The binder covered a largely helical surface near the C-terminus of a GntR family transcriptional regulator from Alphaproteobacteria. Two target helices and the short loop between them presented a band of nonpolar side chains bordered by charged and polar ones. Every structure and binding outcome described here was computed, and none was measured.

Target sequence: MDDEILQQSEFAHYIGREAETARAIEEDIIFGRLPPGTRLVEDTLLARFGGTRHLIRQALVQLERTGLVVRERNKSAVVRTLSIDEVNKIYEIRELLHRKAAMLIRLPAKETLIERLSVIQASYERHAAEGNLRGVHEANDLFHLTMFAECGNEYLLEEIRRFMLLSLPVRAGSIADAGMRTISTEHHRLMINMLRGRDNWLLAELCVAHLNPSRQHYLERAGMASPLR

Starting design, a 79-residue minibinder: DVRRFLRSVVDNYKESSDDEDWFDDDNMILRLGSLLAAYDGNLDLEEFMESFEEHVKENGLEPTVESVLDFYDEYKESR

Predicted complex (target, then binder):
């Protein structure tokens, strides 16, 4: 099986013992156990995740590289938050990128692509049924990156990947929500069906519309969780 | 236009698939609801499906793009 696409995701950049620690912290961030804005104090992380201060620091450096964590000069790292304005601006670009990529995919798609996406989606649904949210998240990324890799423009794919990373705080909340996972399942199945057809405009419209549920889910929670700053 | 988009999705599926699962009442409602959720971020899919199923049953309707959208127009006003 081709794990190369998943290996190129930001989650695959963690190596060694730092990888285990970074992934454990990452899971807590993504699935809400370390909410946005939480200060990541080394002693607290050491007590919770174990290891050494060096491993914790290296894990935090990796998380800063992925954008899940930010650091102000000489201060503890903080779980990144995205403002309403930032989310809207990021999603303006995501819409542009996804629409263009969908328009560039040669349709009907090859049966090998259909088979790969079907296997990835089956894995997504299995992980969702098992409560394996990391598996759901990784299958989701692999599905979209595998599909958009067929656009034939590697520079476009790299920007799609980069903005997937920038939007991770938004998308992670959707992964944790069962209703959002159901919506995503149905959209992914429709995308596979549309890849058998010849209508790039329809595929592009679905790919763009597909971005909205997670965005709205995040924005509603942001508005309910705290007053505007 | 949401109505035109949903109709195009259904028409495309009919033309490109010999799978009858789409037109099972439960599958159609779920799939149309998921597309509506892409345009209305406040839509609770499970609640919408239950309300629509009750509406169809009480009024002797068939699930179609038109009946889903007509119901949705009323549903969102009552939320």
């Amino acid at each position: 099986m081709d794990d190369e696409i998943l290996q190129q995701s930001e989650f695959a950049h963690y190596i060694g013992r730092e990888a285990e620690t970074a992934r454990a912290i990452e899971e807590d961030i993504i699935f809400g156990r370390l909410p946005p804005g939480t200060r990541l104090v080394e002693d607290t992380l050491l007590a919770r995740f174990g290891g050494t201060r060096h491993l914790i620091r290296q894990a935090l450096v990796q998380l800063e590289r992925t954008g899940l964590v930010v650091r102000e000069r000489n201060k503890s790292a903080v779980v990144r938050t995205l403002s309403i304005d930032e989310v809207n601006k990021i999603y303006e670009i995501r819409e542009l990128l996804h629409r263009k990529a969908a328009m560039l995919i040669r349709l009907p798609a090859k049966e090998t692509l259909i088979e790969r996406l079907s296997v990835i989606q089956a894995s997504y649904e299995r992980h969702a049924a098992e409560g394996n949210l990391r598996g759901v998240h990784e299958a989701n990324d692999l599905f979209h990156l595998t599909m958009f890799a067929e656009c034939g423009n590697e520079y476009l794919l790299e920007e799609i990947r980069r903005f997937m990373l920038l939007s991770l705080p938004v998308r992670a909340g959707s992964i944790a929500d069962a209703g959002m996972r159901t919506i995503s399942t149905e959209h992914h199945r429709l995308m596979i069906n549309m890849l058998r057809g010849r209508d790039n405009w329809l595929l592009a419209e679905l790919c763009v519309a597909h971005l909205n549920p997670s965005r709205q889910h995040y924005l509603e929670r942001a508005g309910m969780a705290s007053p505007l700053r | 236009d949401v109505r035109r988009f949903l109709r195009s999705v259904v028409d495309n599926y009919k033309e490109s698939s010999d799978d009858e699962d789409w037109f099972d009442d439960d599958n159609m409602i779920l799939r149309l609801g998921s597309l509506l959720a892409a345009y209305d971020g406040n839509l609770d899919l499970e609640e919408f499906m239950e309300s629509f199923e009750e509406h169809v049953k009480e009024n002797g309707l068939e699930p179609t793009v038109e009946s889903v959208l007509d119901f949705y127009d009323e549903y969102k006003e009552s939320r």

In the starting model, binder helix 1 placed Phe5 against target Leu202, Glu205 and Leu206, and Val9 against target Leu190 and Met194. Binder Trp22, in the following loop, also lay on Leu190, while helix 2 ran across the target from Ile183 to Pro213. All swaps below were made in the binder.

## Step 1: Ser16Tyr

Ser16Tyr produced a far better predicted binder than the starting design and became the current lead. Ser16, in helix 1, had formed a hydrogen bond with target Asn193, whereas tyrosine packed against target Arg196 and Gly197. Glycine leaves backbone exposed and arginine has a long aliphatic stem, so the pair probably offered the ring a good resting place.

The pose also shifted. Binder Arg4, Ser8 and Asn12 gained packing on target Trp201, Leu202 and Met194, respectively, while binder Tyr13 and Ser34 lost contacts. Some of the benefit may have come from this reseating.

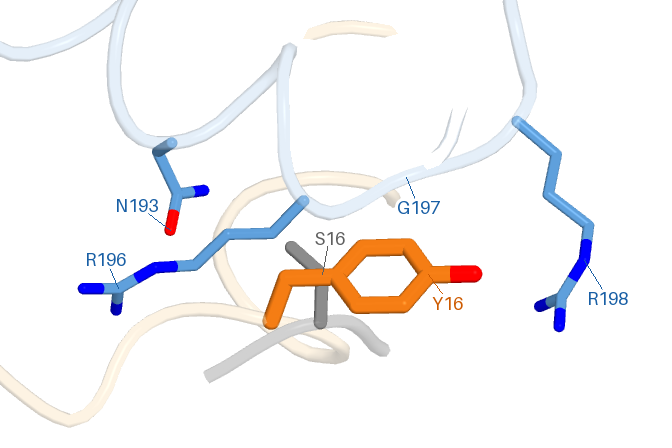
Ser16Tyr beside Asn193, Arg196, Gly197 and Arg198, with the old side chain in gray, the new one in orange and target residues in blue. In every panel, a dashed line is a polar contact in that particular model; the text counts only contacts that most of the models share.

## Step 2: Tyr13Leu + Arg31Ile + Arg79Glu

Tyr13Leu + Arg31Ile + Arg79Glu gave a better predicted binder, and all three swaps were carried into the current lead. In helix 1, Tyr13 had only grazed target Leu190 and Asn193, but leucine packed on Leu190, a natural nonpolar partner. In helix 2, Ile31 gave up the salt bridge to target Glu186 and barely reached the surface. The terminal position went from no steady contact to brushing target Leu228.

Elsewhere, binder Asp19 gained a salt bridge and Trp22 gained packing, both with target Arg189, and binder Leu35 settled against target His187. No single swap could be credited.

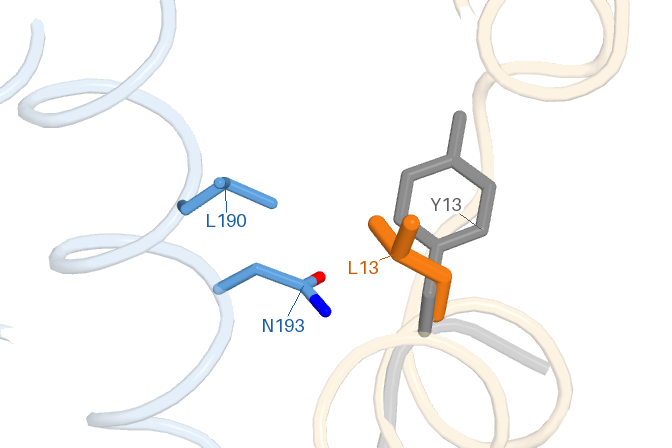
Tyr13Leu with target Leu190 and Asn193.

## Step 3: Leu13Ile

Leu13Ile left predicted binding about the same, and the current lead kept leucine. Both isomers packed on target Leu190, suggesting that this contact was insensitive to where the side chain branched.

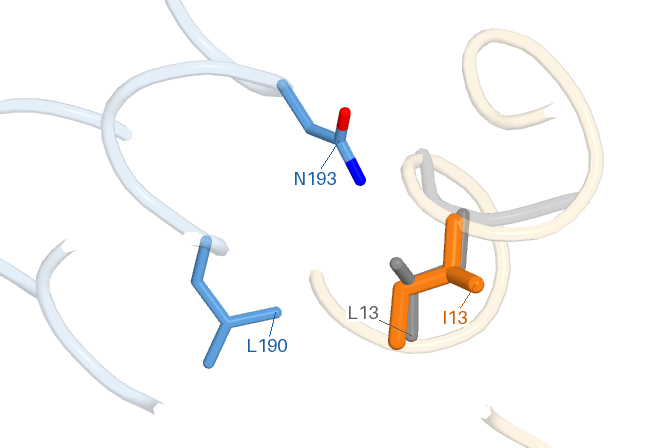
Leu13Ile with target Leu190 and Asn193.

## Step 4: Glu47Met

With Glu47Met, the design was neither a better nor a poorer predicted binder, and the swap was dropped. Neither side chain at this helix 3 position touched the target steadily, which probably explains why removing the charge mattered little.

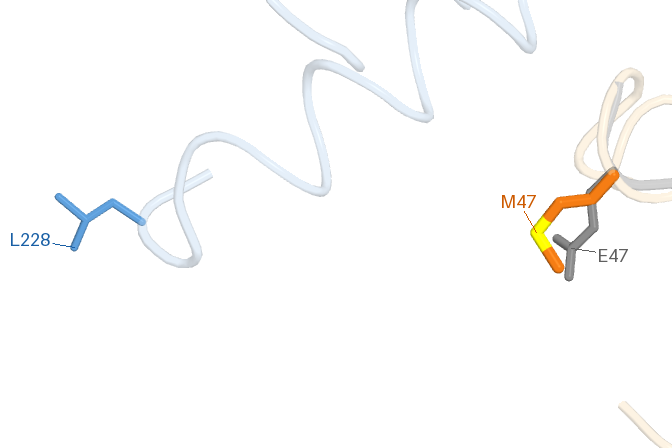
Glu47Met with target Leu228.

## Step 5: Leu30Ala + Tyr75Ile + Glu79Trp

Leu30Ala + Tyr75Ile + Glu79Trp made a much poorer predicted binder and was rejected. Shortening Leu30 in helix 2 removed its packing on target Glu186. Binder Ser34 gained a hydrogen bond to that glutamate but left target Ile183. Trp79 lost the faint contact with target Leu228, and position 75, in helix 4, had no steady target contact before or after. Lost helix 2 packing was one plausible cause, though replacing Tyr75 could also have disturbed the binder's fold.

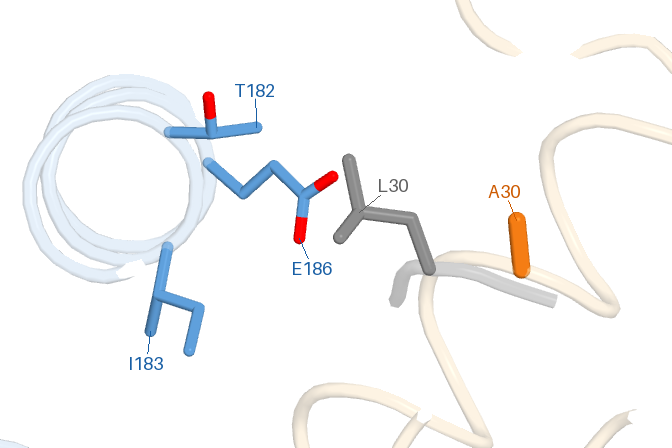
Leu30Ala with target Thr182, Ile183 and Glu186.

## Step 6: Tyr39Asp

Tyr39Asp yielded a far poorer predicted binder, with no reliable bound arrangement, and was discarded. Tyr39, in helix 2, had only skimmed target Glu205, Ala209 and Asn212, so its direct contacts hardly explained the loss. A carboxylate may have been repelled by Glu205, or the ring may have supported the binder's own structure.

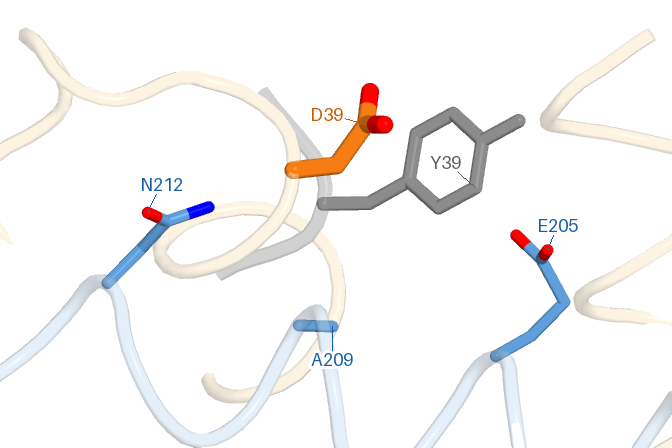
Tyr39Asp laid onto the earlier design's pose, with target Glu205, Ala209 and Asn212.

## Step 7: Ala38Gly

Predicted binding was essentially unchanged by Ala38Gly, so alanine stayed. Removing this helix 2 methyl group ended its packing on target Ala209 and Pro213, but the backbone hydrogen bond to target Asn212 survived. Binder Phe5 gained contact with Ala209, perhaps compensating, while binder Asn12 lost a hydrogen bond to target Asn193.

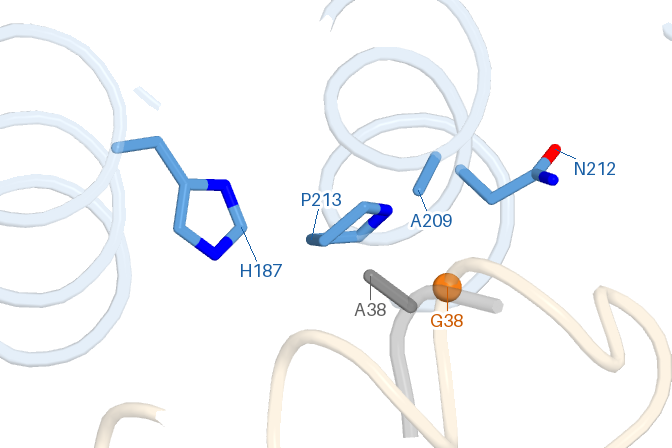
Ala38Gly with target His187, Ala209, Asn212 and Pro213.

## Step 8: Asn12His

Asn12His gave an equivalent predicted binder and was not adopted. Asn12, in helix 1, had hydrogen-bonded to target Asn193 and packed on Met194 and Leu202. Histidine bonded to the Asn193 backbone and packed on all three, apparently filling the same mixed polar and nonpolar role. Binder Leu13 gained contact with Asn193, while the Val9 contact with target Leu190 and the Asp19 salt bridge disappeared.

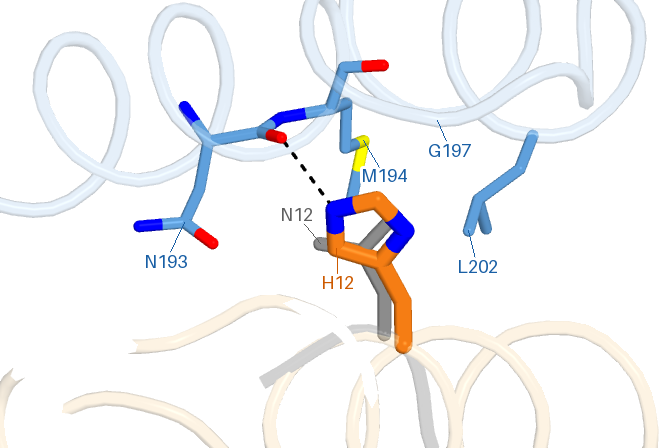
Asn12His with target Asn193, Met194, Gly197 and Leu202.

## Step 9: Leu35Ser + Tyr39Phe + Glu79Gly

Leu35Ser + Tyr39Phe + Glu79Gly roughly matched the current lead as a predicted binder and was set aside. In helix 2, Ser35 only grazed target His187 and Leu190, where leucine had packed. Phe39 kept the light contacts of tyrosine, Gly79 no longer reached target Leu228, and binder Val9 left target Met194. At least in this combination, neither the bulk of Leu35 nor the Tyr39 hydroxyl appeared necessary.

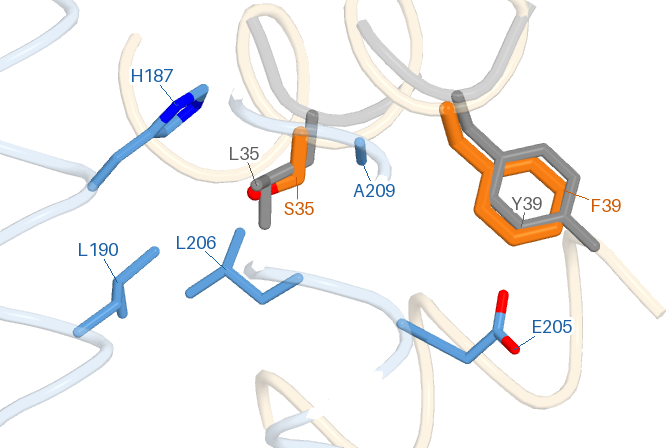
Leu35Ser + Tyr39Phe with target His187, Leu190, Glu205, Leu206 and Ala209.

## Step 10: Ser17Asn + Leu30Lys + Ser34Asn

A much poorer predicted binder resulted from Ser17Asn + Leu30Lys + Ser34Asn, and none was retained. Loop position 17 lost its backbone hydrogen bond to target Asn193. Lys30 merely brushed target Thr182 and Glu186, replacing leucine's packing without forming a salt bridge. Asn34 still packed on target Ile183, but its hydrogen bond moved from target His187 to Glu186.

Binder Leu13, Trp22 and Phe23 picked up new contacts, yet Trp22 left target Leu190 and binder Leu45 left Ile183. Weaker nonpolar packing may have contributed, although the swaps could not be separated.

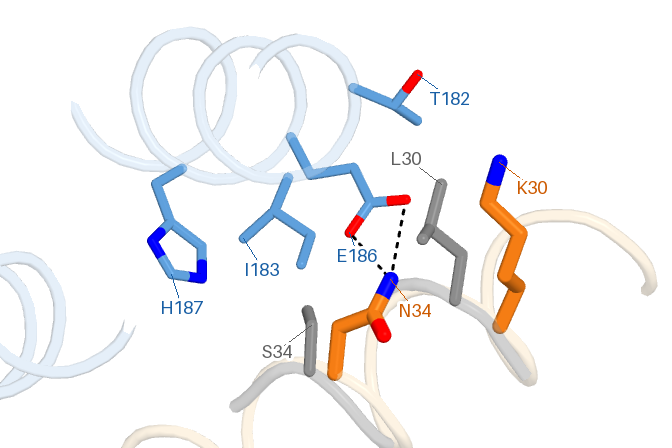
Ser34Asn + Leu30Lys with target Thr182, Ile183, Glu186 and His187.

## Step 11: Trp22Gln + Leu35Ile + Tyr39Asn

Trp22Gln + Leu35Ile + Tyr39Asn left a far poorer predicted binder that could not be placed confidently, and the current lead stood. Trp22 had covered target Arg189 and Leu190, and Leu35 had packed on target His187 and Leu190. Since serine had been tolerated at 35, suspicion fell more on the two lost aromatic rings, although a β-branched isoleucine might also have fitted badly.

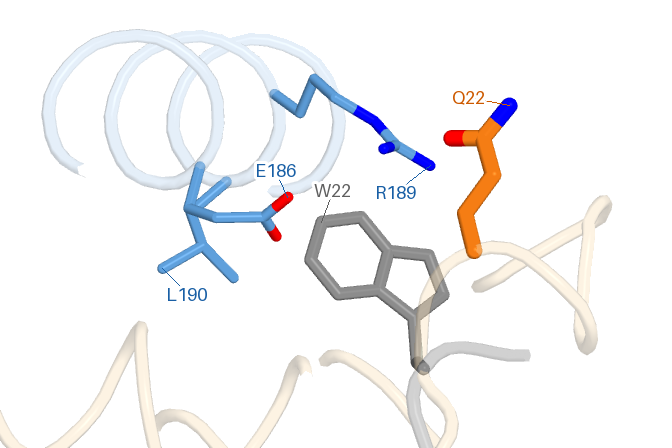
Trp22Gln laid onto the earlier design's pose, with target Glu186, Arg189 and Leu190.

## Step 12: Phe5His

Phe5His alone made the design a much poorer predicted binder, without a dependable pose, and was rejected. Phe5 had packed on target Leu202, Leu206 and Glu205. Histidine is also a flat ring, but it is smaller and more polar, and probably suited the two leucines less well.

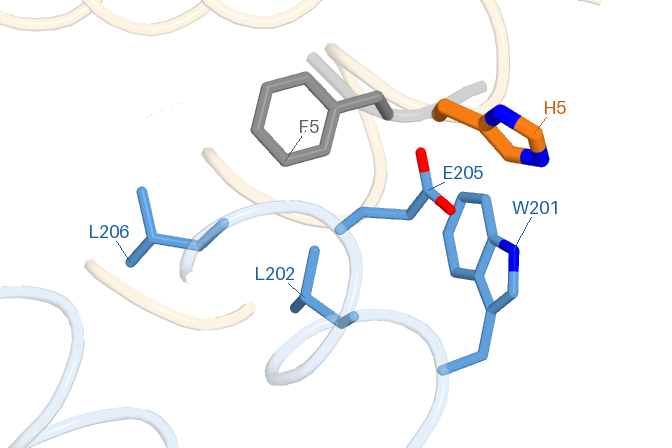
Phe5His laid onto the earlier design's pose, with target Trp201, Leu202, Glu205 and Leu206.

## Step 13: Leu13Phe + Tyr16Ser + Trp22Phe

Leu13Phe + Tyr16Ser + Trp22Phe was a far poorer predicted binder and was not carried forward. Phe13 kept target Leu190 and added Asn193. However, Ser16 abandoned target Arg196 and Gly197 and only grazed Asn193, while Phe22 held neither Arg189 nor Leu190. The Asp19 salt bridge went, as did the Arg4 contact with target Trp201 and the Asn12 contact with target Met194, both gained in step 1. This fitted an important role for Tyr16, though the other swaps may have shared responsibility.

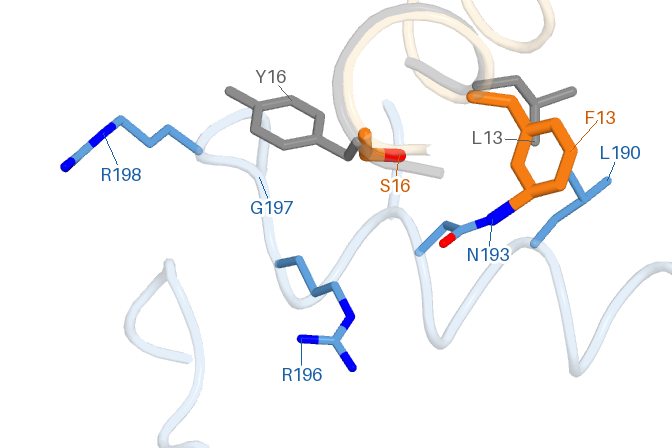
Tyr16Ser + Leu13Phe with target Leu190, Asn193, Arg196, Gly197 and Arg198.

## Step 14: Glu46Leu

Glu46Leu brought no appreciable change in predicted binding, and glutamate was kept. Glu46, in helix 3, had packed on target Met180 close to the like-charged Asp177. Leucine removed that charge and packed on both Gly179 and Met180. Any benefit was either small or offset, possibly by the loss of the Asp19 salt bridge.

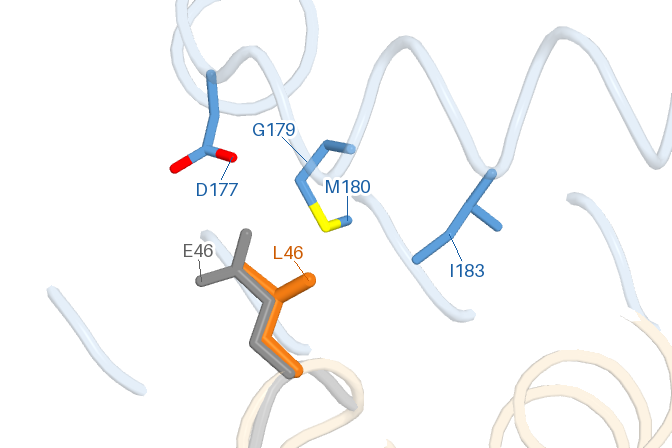
Glu46Leu with target Asp177, Gly179, Met180 and Ile183.

## Step 15: Phe5Val

After Phe5Val, the design was a much poorer predicted binder, so phenylalanine remained. Valine made no steady contact in place of the packing on target Leu202, Glu205 and Leu206. The pose shifted, and binder Asn12, Asp19 and Ser34 lost contacts with target Met194, Arg189 and Ile183, respectively. Together with the histidine result, this suggested that position 5 needed both size and nonpolar character.

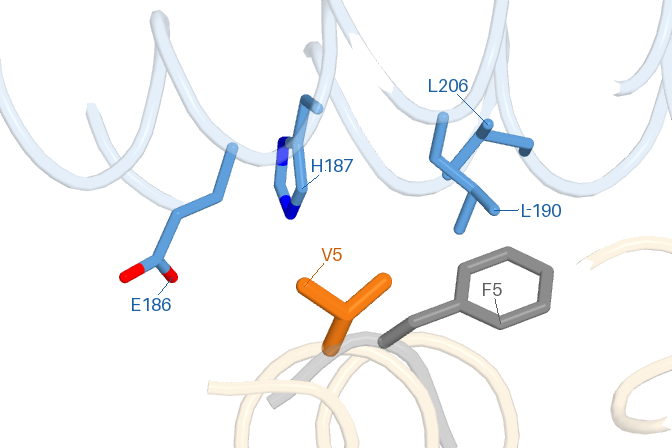
Phe5Val, with the old binder laid onto the new pose, alongside target Glu186, His187, Leu190 and Leu206.

## Final design and target preferences

The best design came from step 2 and carried Tyr13Leu + Ser16Tyr + Arg31Ile + Arg79Glu. It was a far better predicted binder than the start, with a confidently modelled interface.

Final sequence: DVRRFLRSVVDNLKEYSDDEDWFDDDNMILILGSLLAAYDGNLDLEEFMESFEEHVKENGLEPTVESVLDFYDEYKESE

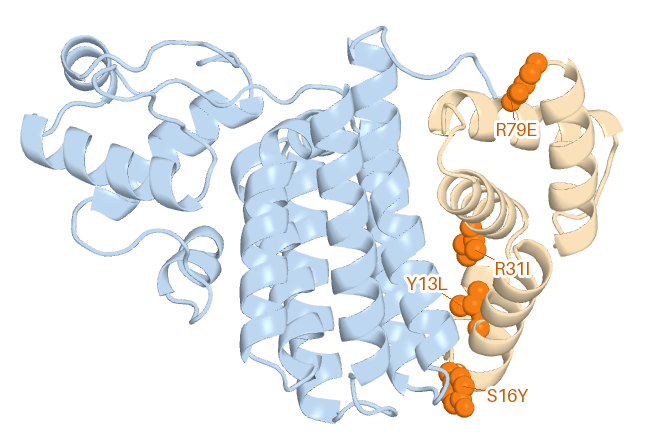
The final complex, with the target in pale blue, the binder in pale orange and side chains that differ from the start as orange spheres.

The predictions favored an interface anchored by helix 1, with a large nonpolar ring at binder position 5 against target Leu202 and Leu206, and tyrosine at 16 over target Arg196 and Gly197. Between them, position 12 accepted asparagine or histidine as a hydrogen-bonding partner for target Asn193, and position 13 accepted leucine or isoleucine on target Leu190. Position 39 appeared to prefer an aromatic ring despite its light contacts. Evidence from combined swaps alone also supported keeping Trp22 over target Arg189 and Leu190, and Leu30 against target Glu186.

Binder positions 38, 46, 47 and 79 tolerated change, and neither salt bridge, to target Glu186 or Arg189, appeared essential. The predictions argued most clearly against a smaller or more polar side chain at 5, serine at 16, and aspartate at 39 near target Glu205.